The only histidine in the target, a ThiS family protein from an unclassified Bacteroidota, sits in a loop beside a lysine, near strands that carry alanine, leucine and phenylalanine side chains. A nanobody of 124 residues was varied against this protein. All structures and verdicts on binding here came from calculation, and none from experiment.

Target sequence: MASVKLVFFSAAAEATGFSEEQKVAVDTDSIRTELNLQFPNLGKLNYAIAVNHKLVNGNFLLADGDVVAILPPFSGG

Starting nanobody: QVQLVESGGGLVQAGDSLRVSCAGSGFTFSKYALGWFRQAPGKEREFVASILPDDYDLYADSVRGRFTISRDNAESMMYLQMNSLKPEDTAVYYCAAPLPWGPGLDEESIYDYWGQGTQVTVSS

Modelled complex:
């Protein structure tokens, strides 16, 4: 279990009501599962996860002090 | 209609810095994620960096800490500042823009618009 900071951008911040939140989690899969359950409107978005500015394509083990960015889809104009 | 044009490539020595630029037209620059990819001779095109509409930046591990992506939405320009260049950074650098939607910002398949590329050569 790691103590991490979640940062919510754009539509993700609107869907959760937070710009950031401290969380204890083991990995990014558990973050995604918990967020989708806790915030149904976030779960409706096809968001990406980045850890310390690196996009995560699979499951990533978290370490204390990691910054986990929740990056919602974006639309062109 | 959508166009992306890279510039600023050149020949530099290992350890040098170089900034490449991407001029965009035909779309609202501030509303897209934008990316830099590169392709070395005989290799597949690989992700370098991307920047989101809210300016969150993403990097490949091989360049994180050395490269900085940025943009100027008013001028419709994106930049890649490349510091501490190595011979393995030698490649054609492409700017790209996805149509909206989806994770996978490090995957070239989500990007619909591409520039022609600018050559960066780093000699030892």
């Amino acid at each position: 279990m790691a103590s991490v900071k979640l940062v919510f951008f754009s539509a993700a911040a609107e869907a959760t009501g937070f710009s950031e939140e401290q969380k204890v989690a083991v990995d990014t899969d558990s973050i995604r599962t918990e967020l989708n359950l806790q915030f149904p409107n976030l779960g409706k978005l096809n968001y990406a996860i980045a850890v310390n500015h690196k996009l995560v394509n699979g499951n990533f083990l978290l370490a204390d002090g990691d910054v986990v960015a929740i990056l919602p889809p974006f639309s062109g104009g | 209609q959508v166009q992306l044009v890279e510039s600023g490539g050149g020949l530099v020595q290992a350890g040098d810095s170089l900034r490449v630029s991407c001029a965009g037209s035909g779309f609202t620059f501030s509303k897209y994620a934008l990316g830099w990819f590169r392709q070395a001779p005989g290799k597949e095109r690989e992700f370098v960096a991307s920047i989101l509409p809210d300016d969150y930046d993403l990097y490949a591990d091989s360049v994180r800490g050395r490269f900085t992506i940025s943009r100027d939405n008013a001028e419709s320009m994106m930049y890649l500042q490349m510091n501490s260049l190595k011979p393995e950074d030698t490649a054609v650098y492409y700017c790209a823009a996805p149509l909206p939607w989806g994770p996978g910002l490090d995957e070239e398949s989500i990007y619909d618009y591409w520039g022609q590329g600018t050559q960066v050569t780093v000699s030892s």

Residues are numbered sequentially along each chain, not by an antibody scheme. All mutations were in the nanobody, and target residues are identified as such. The starting design had no reliable predicted binding mode.

## Mutant 1: Asp54→Ser

Asp54→Ser, in CDR2, was predicted to impair binding relative to the starting design. Neither version docked convincingly, so contacts could not explain the difference, and Asp54 stayed.

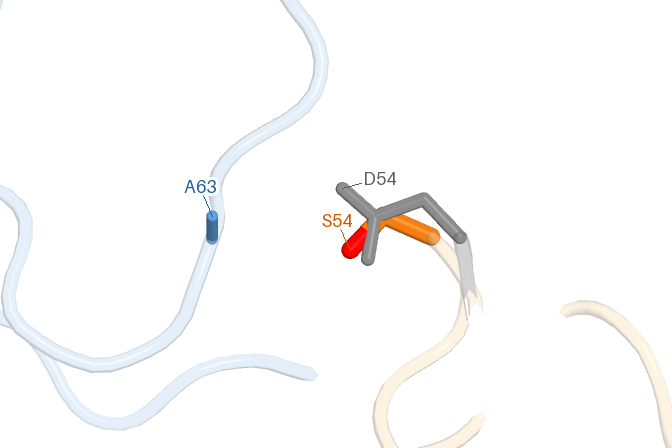
Asp54→Ser with target Ala63, the old side chain in gray, the new one in orange and the target in blue. These views use one predicted model apiece and draw its polar contacts as dashes; only those that persist from model to model count as bonds in the text.

## Mutant 2: Pro103→Asn

Pro103→Asn, in CDR3, came out ahead in the prediction. A credible complex appeared, in which Asn103 formed hydrogen bonds with target Asn46, including its backbone. Asparagine offers hydrogen-bond donors that proline lacks, which may have helped the loop settle. This became the best design so far.

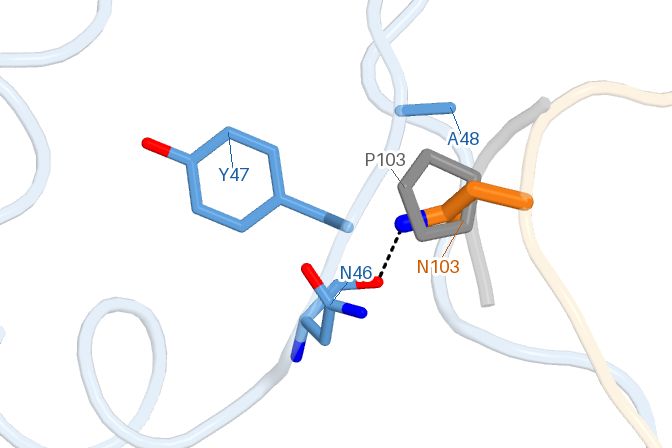
Pro103→Asn with target Asn46, Tyr47 and Ala48.

## Mutant 3: Trp101→Tyr

Trp101→Tyr, in CDR3, was predicted to be tolerated, with no clear gain. Tyrosine kept tryptophan's contacts with target Phe74 and Ser75 and added target Pro73, while nanobody Ala33 reached target Phe74. Either aromatic ring apparently served at this stage, and Trp101 was retained.

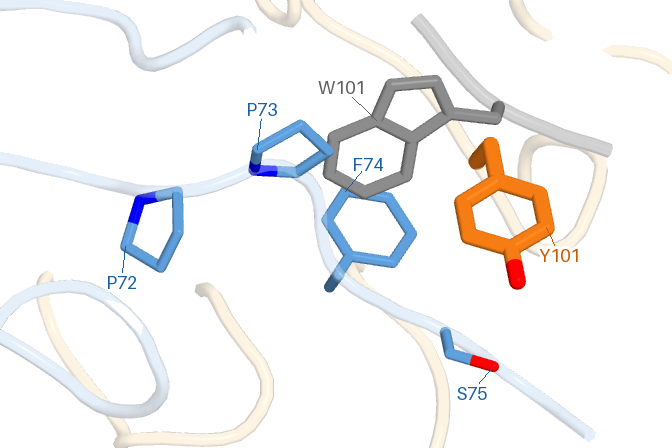
Trp101→Tyr with target Pro72, Pro73, Phe74 and Ser75.

## Mutant 4: Ala33→Thr, Pro53→Trp, Asp54→Ile and Pro98→Thr

Together, Ala33→Thr in CDR1, Pro53→Trp and Asp54→Ile in CDR2, and Pro98→Thr in CDR3 gave a predicted gain. Pro53 had touched target Phe74, and the broader tryptophan covered target Pro73 as well. Asp54 had lain against target Phe9 and Phe74; isoleucine kept only Phe9, but offered it a hydrocarbon in place of a charge. Positions 33 and 98 had no lasting contact before or after.

Nanobody Lys31 gained a contact with target Phe74 and Leu52 lost one, while Asn103 gave up its bond to the backbone of target Asn46. A better nonpolar match was a plausible cause of the gain, although no single mutation could be credited. All four were carried forward.

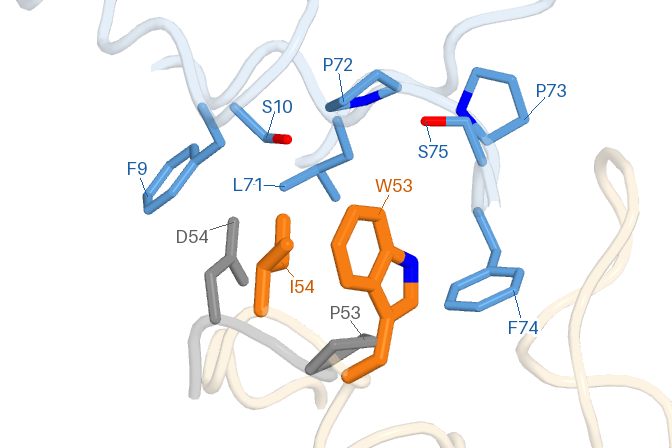
Asp54→Ile and Pro53→Trp with target Phe9, Ser10 and Leu71 through Ser75.

## Mutant 5: Ser109→Glu

Ser109→Glu, in CDR3, left predicted binding about level with the best design so far. Neither side chain consistently reached the target, and the loss of the contact between nanobody Lys31 and target Phe74 had no evident cost. Ser109 remained.

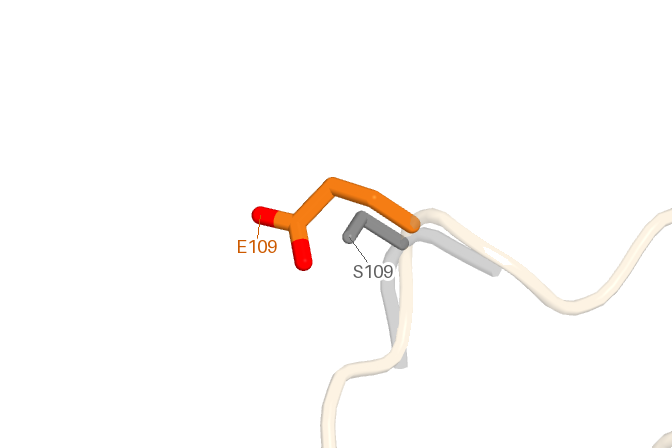
Ser109→Glu, with no target residue near enough to draw.

## Mutant 6: Leu52→Arg

Leu52→Arg, in CDR2, was predicted to be severely damaging. Leucine had rested against target Leu71, whereas the arginine mutant had no dependable docking. A long, charged side chain probably suited that nonpolar contact poorly, and Leu52 was kept.

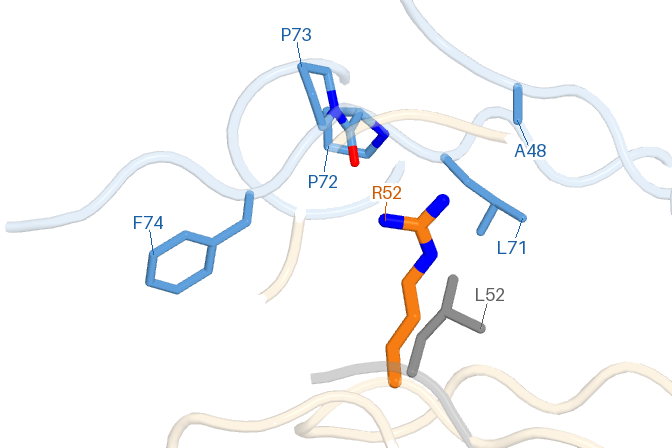
Leu52→Arg with target Ala48 and Leu71 through Phe74.

## Mutant 7: Leu52→Asn, Tyr56→Phe, Pro100→Asp and Asp106→Glu

The calculation strongly disfavored Leu52→Asn and Tyr56→Phe in CDR2 combined with Pro100→Asp and Asp106→Glu in CDR3. No reliable complex remained, and the set was discarded.

Tyr56 had contacted target Phe9, Ala50, His53, Ala69 and Leu71 and hydrogen-bonded to the His53 backbone. Leu52 had met target Leu71, Pro100 had met target Phe74, and Asp106 had lain against target Leu55 while bonding to target Asn57. With so much disturbed at once, the cause could not be assigned.

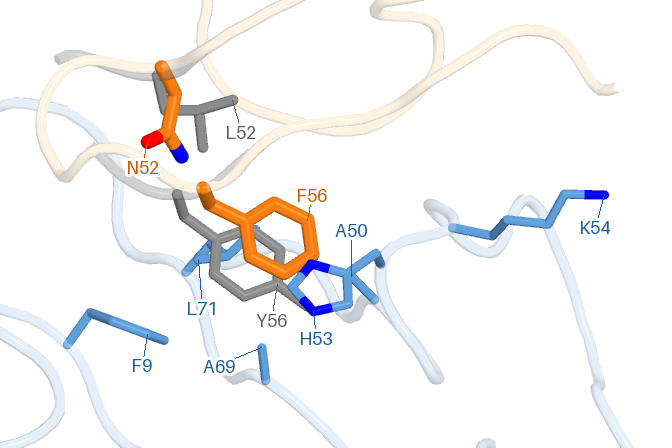
Tyr56→Phe and Leu52→Asn with target Phe9, Ala50, His53, Lys54, Ala69 and Leu71.

## Mutant 8: Trp53→Pro, Ile54→Glu, Tyr56→Phe and Glu108→Asp

Trp53→Pro, Ile54→Glu and Tyr56→Phe in CDR2, with Glu108→Asp in CDR3, produced a large predicted loss. The mutant could not be placed with confidence and was dropped. It had removed the large ring from target Pro73 and Phe74, put a charge where isoleucine had met target Phe9, and deleted the Tyr56 hydroxyl, any of which might have mattered. Glu108 had made no stable contact.

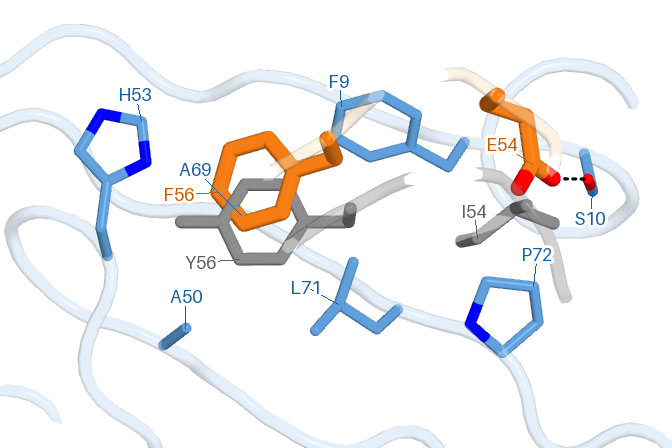
Tyr56→Phe and Ile54→Glu with target Phe9, Ser10, Ala50, His53, Ala69, Leu71 and Pro72.

## Mutant 9: Tyr56→His, Leu58→Phe, Pro100→Ala and Asp106→Glu

Tyr56→His and Leu58→Phe in CDR2, with Pro100→Ala and Asp106→Glu in CDR3, came out far behind in the prediction. No credible docking survived, and none was kept. Histidine may have been too small and polar for tyrosine's largely nonpolar surroundings. However, Leu58 had touched target His53 and Leu55, and the two CDR3 residues had also contacted the target, so other causes remained open.

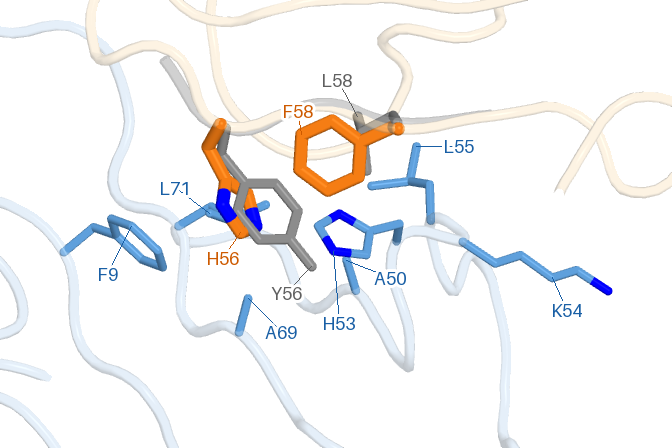
Tyr56→His and Leu58→Phe with target Phe9, Ala50, His53, Lys54, Leu55, Ala69 and Leu71.

## Mutant 10: Pro100→Lys

Pro100→Lys, in CDR3, was predicted to improve binding greatly. Proline had touched target Phe74, yet lysine made no persistent contact. The new contacts arose in CDR2: Trp53 reached target Ser10 and hydrogen-bonded to the backbone of target Pro72, and Ile54 reached target Leu71. The effect thus seemed indirect, perhaps a change in CDR3 shape that let CDR2 sit closer. This became the best design so far.

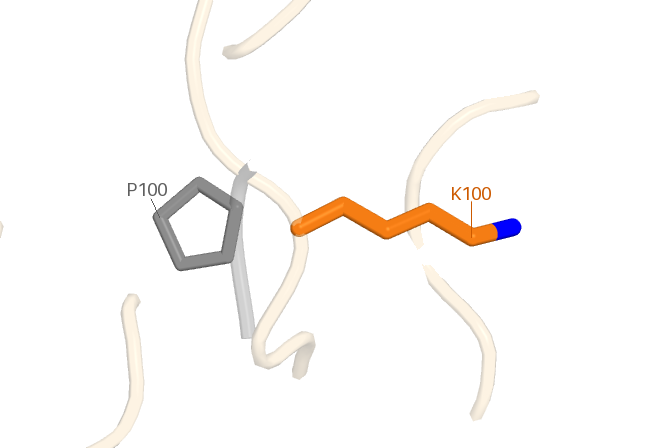
Pro100→Lys, with no target residue within drawing range.

## Mutant 11: Ser109→Glu

Ser109→Glu, now made alongside Lys100, was neutral in the prediction. Neither residue engaged the target steadily, so the added charge presumably found no partner there. Serine was retained.

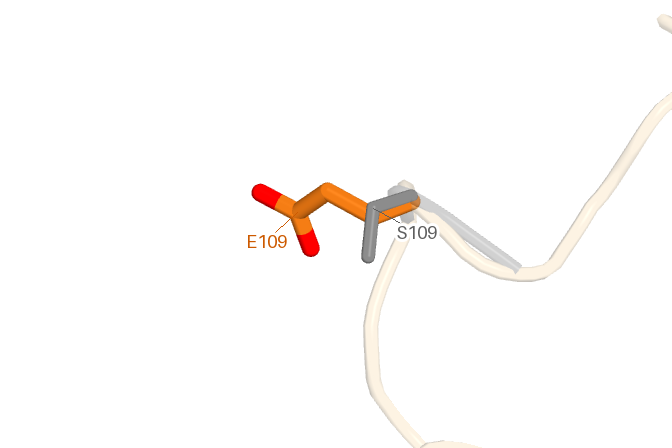
Ser109→Glu, too far from the target for any of its residues to appear.

## Mutant 12: Tyr56→Arg

Tyr56→Arg was predicted to impair binding severely. This single mutation left no trustworthy complex and was rejected. Tyrosine had set its ring among target Phe9, Ala50, Ala69 and Leu71 while bonding to the backbone of target His53. Arginine can also donate hydrogen bonds, but its flexible, charged chain was probably a poor substitute in that hydrophobic patch.

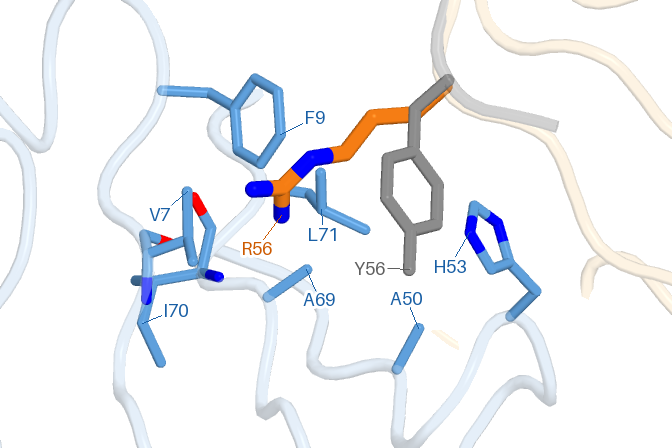
Tyr56→Arg with target Val7, Phe9, Ala50, His53, Ala69, Ile70 and Leu71.

## Mutant 13: Leu52→Gly, Leu58→Ile, Asn103→Thr and Leu105→Phe

A large predicted loss followed Leu52→Gly and Leu58→Ile in CDR2 with Asn103→Thr and Leu105→Phe in CDR3. Docking became unreliable, and the set was dropped. Glycine removed the side chain that had met target Leu71, while Leu58 and Leu105, both of which had lain against target Leu55, changed shape. Asn103 had by then only grazed target Asn57. Disrupted leucine contacts were a likely cause, though none was isolated.

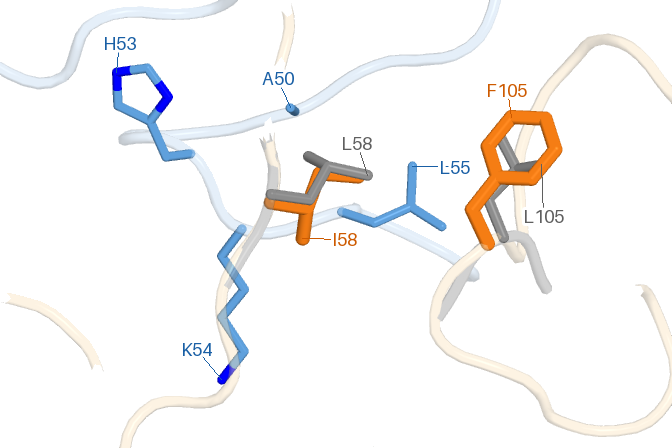
Leu58→Ile and Leu105→Phe with target Ala50, His53, Lys54 and Leu55.

## Mutant 14: Trp53→Leu, Tyr56→Trp, Leu58→Phe and Asp106→Ser

Trp53→Leu, Tyr56→Trp and Leu58→Phe in CDR2, with Asp106→Ser in CDR3, were heavily disfavored by the calculation. The mutant lacked a convincing binding mode and was not kept. Leucine could not supply tryptophan's side-chain hydrogen bond toward target Pro72, larger rings may have crowded target His53 and Leu55, and serine may have been too short to reach target Asn57. These possibilities could not be separated.

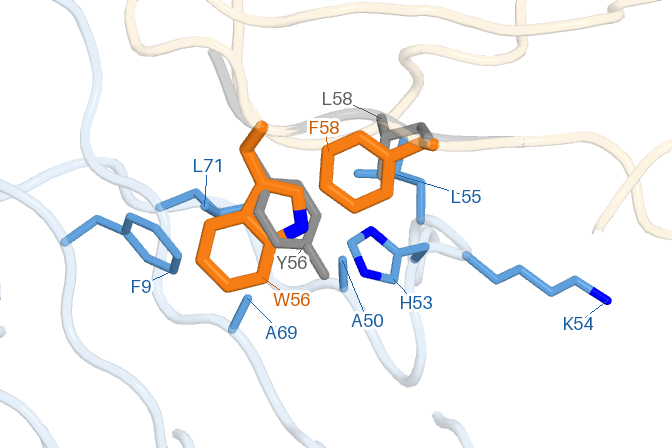
Tyr56→Trp and Leu58→Phe with target Phe9, Ala50, His53, Lys54, Leu55, Ala69 and Leu71.

## Mutant 15: Ile110→Ser

Ile110→Ser, in CDR3, was predicted to be tolerated without benefit. Neither the hydrophobic nor the small polar side chain held a contact with the target, and Ile110 stayed.

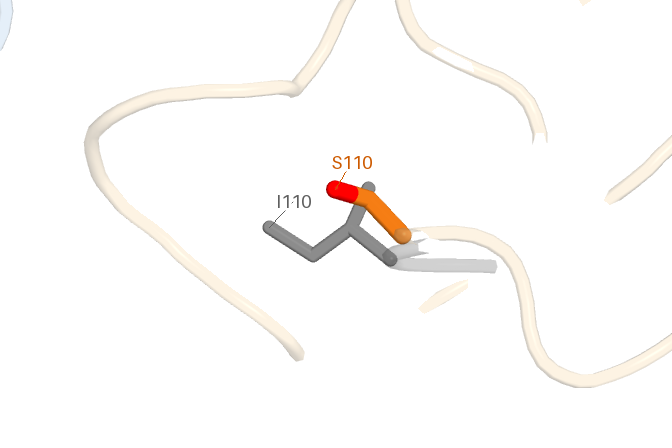
Ile110→Ser, with no target residue close enough to show.

## Mutant 16: Asn103→Pro

Asn103→Pro, which restored the starting residue, made no appreciable difference to predicted binding. Both side chains merely brushed target Asn57. The earlier advantage of asparagine therefore seemed to depend on context, its bonds to target Asn46 having disappeared as the design changed. Asn103 was nevertheless retained.

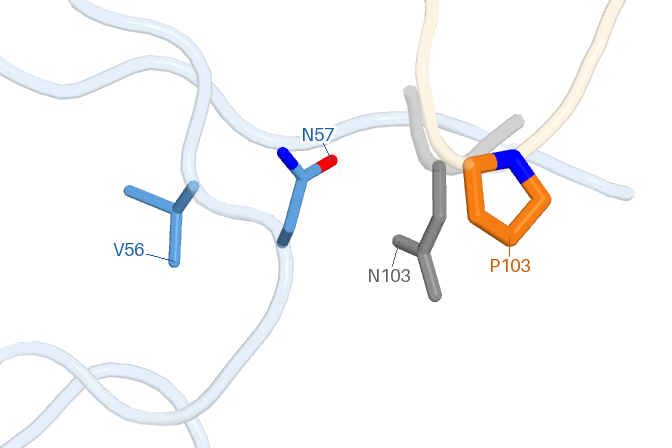
Asn103→Pro with target Val56 and Asn57.

## Mutant 17: Leu52→Asn

Leu52→Asn on its own came out far behind in the prediction, with no reliable complex, and was rejected. Asparagine is close to leucine in size, so the loss suggested that the position facing target Leu71 needed nonpolar character. That reading also fitted the arginine and glycine mutants.

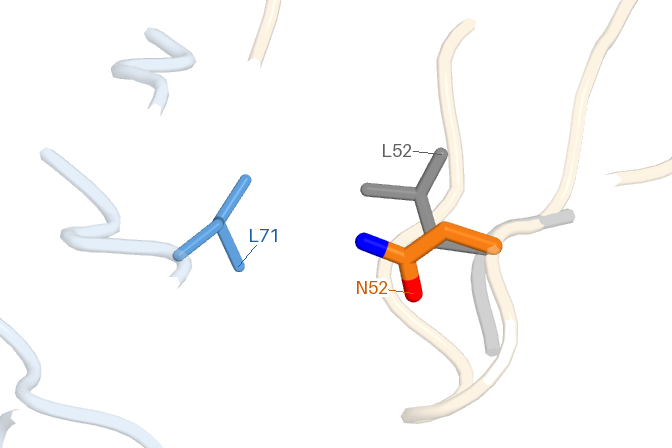
Leu52→Asn with target Leu71.

## Mutant 18: Trp53→Pro, Tyr56→Phe, Asn103→Pro and Gly104→Phe

Trp53→Pro and Tyr56→Phe in CDR2, with Asn103→Pro and Gly104→Phe in CDR3, were predicted to be very damaging. The mutant still docked, but Pro53 kept none of tryptophan's contacts with target Ser10, Pro72, Pro73 and Phe74. Phe56 lost target Ala50 and the bond to the backbone of target His53, implicating the tyrosine hydroxyl in that bond. Phe104 leaned on target Asn57 without glycine's backbone hydrogen bond, and Pro103 touched target Asn46.

Elsewhere, nanobody Leu52 and Ile54 gained target Phe74, and Leu99 gained target Gly76, while Lys31, Ile54 and Trp101 lost target Phe74, Leu71 and Asn46, respectively. The new contacts apparently did not make up for the lost ones, and the set was discarded.

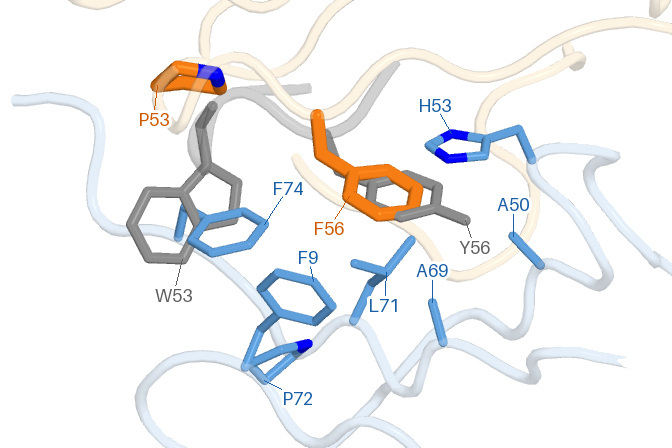
Tyr56→Phe and Trp53→Pro with target Phe9, Ala50, His53, Ala69, Leu71, Pro72 and Phe74.

## Mutant 19: Tyr59→Lys

Tyr59→Lys, in CDR2, came out even with the best design so far in the prediction. Both residues bonded to target His53 backbone to backbone, which probably explained why the side chain mattered little. Framework Asp61 lost a contact with target Lys54 without evident penalty. Tyr59 was kept.

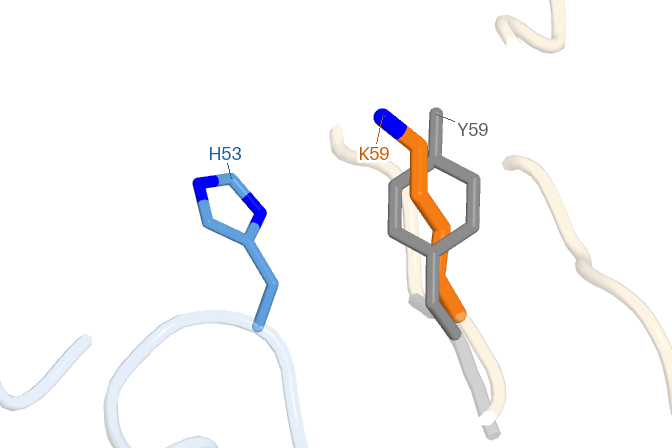
Tyr59→Lys with target His53.

## What the predictions favored

The best design overall was mutant 10, carrying Ala33→Thr, Pro53→Trp, Asp54→Ile, Pro98→Thr, Pro100→Lys and Pro103→Asn. It was predicted to bind far better than the start, through a confidently modelled interface.

Final nanobody: QVQLVESGGGLVQAGDSLRVSCAGSGFTFSKYTLGWFRQAPGKEREFVASILWIDYDLYADSVRGRFTISRDNAESMMYLQMNSLKPEDTAVYYCAATLKWGNGLDEESIYDYWGQGTQVTVSS

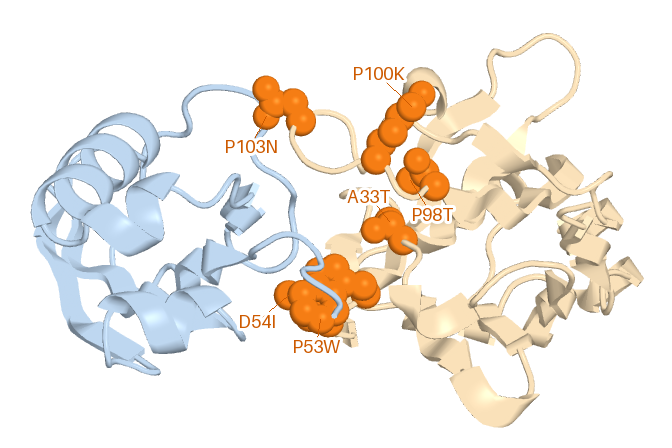
The whole final complex, with the target in pale blue, the nanobody in pale orange and side chains that differ from the start as orange spheres.

The predictions favored a hydrophobic CDR2 surface against the target's strands. Its best-supported parts were Leu52, against target Leu71, and Tyr56, whose ring met target Phe9, Ala50, Ala69 and Leu71 while the residue bonded to the backbone of target His53. Nonpolar Ile54 extended this surface. Two large aromatics, Trp53 and Trp101, lay against target Pro72 and Pro73 and bonded to the backbones of target Pro72 and Asn46, respectively, although tyrosine had been tolerated at 101 earlier.

Around this core, nanobody Leu58, Leu105 and Asp106 surrounded target Leu55. Asp57 and the Tyr59 backbone bonded to target His53, Asp106 and the Gly104 backbone bonded to target Asn57, and Asp61 formed a salt bridge with target Lys54. The side-chain needs of most of these positions were not tested singly. Lysine was strongly favored over proline at 100, seemingly indirectly, while the single changes at 59, 109 and 110, and the late one at 103, mattered little.

The calculations argued most clearly against a polar or charged residue at 52 and arginine at 56. Every mutant that replaced Tyr56, even with another aromatic, or removed Trp53 also fell far behind in the prediction, although all but the arginine mutant carried other mutations too.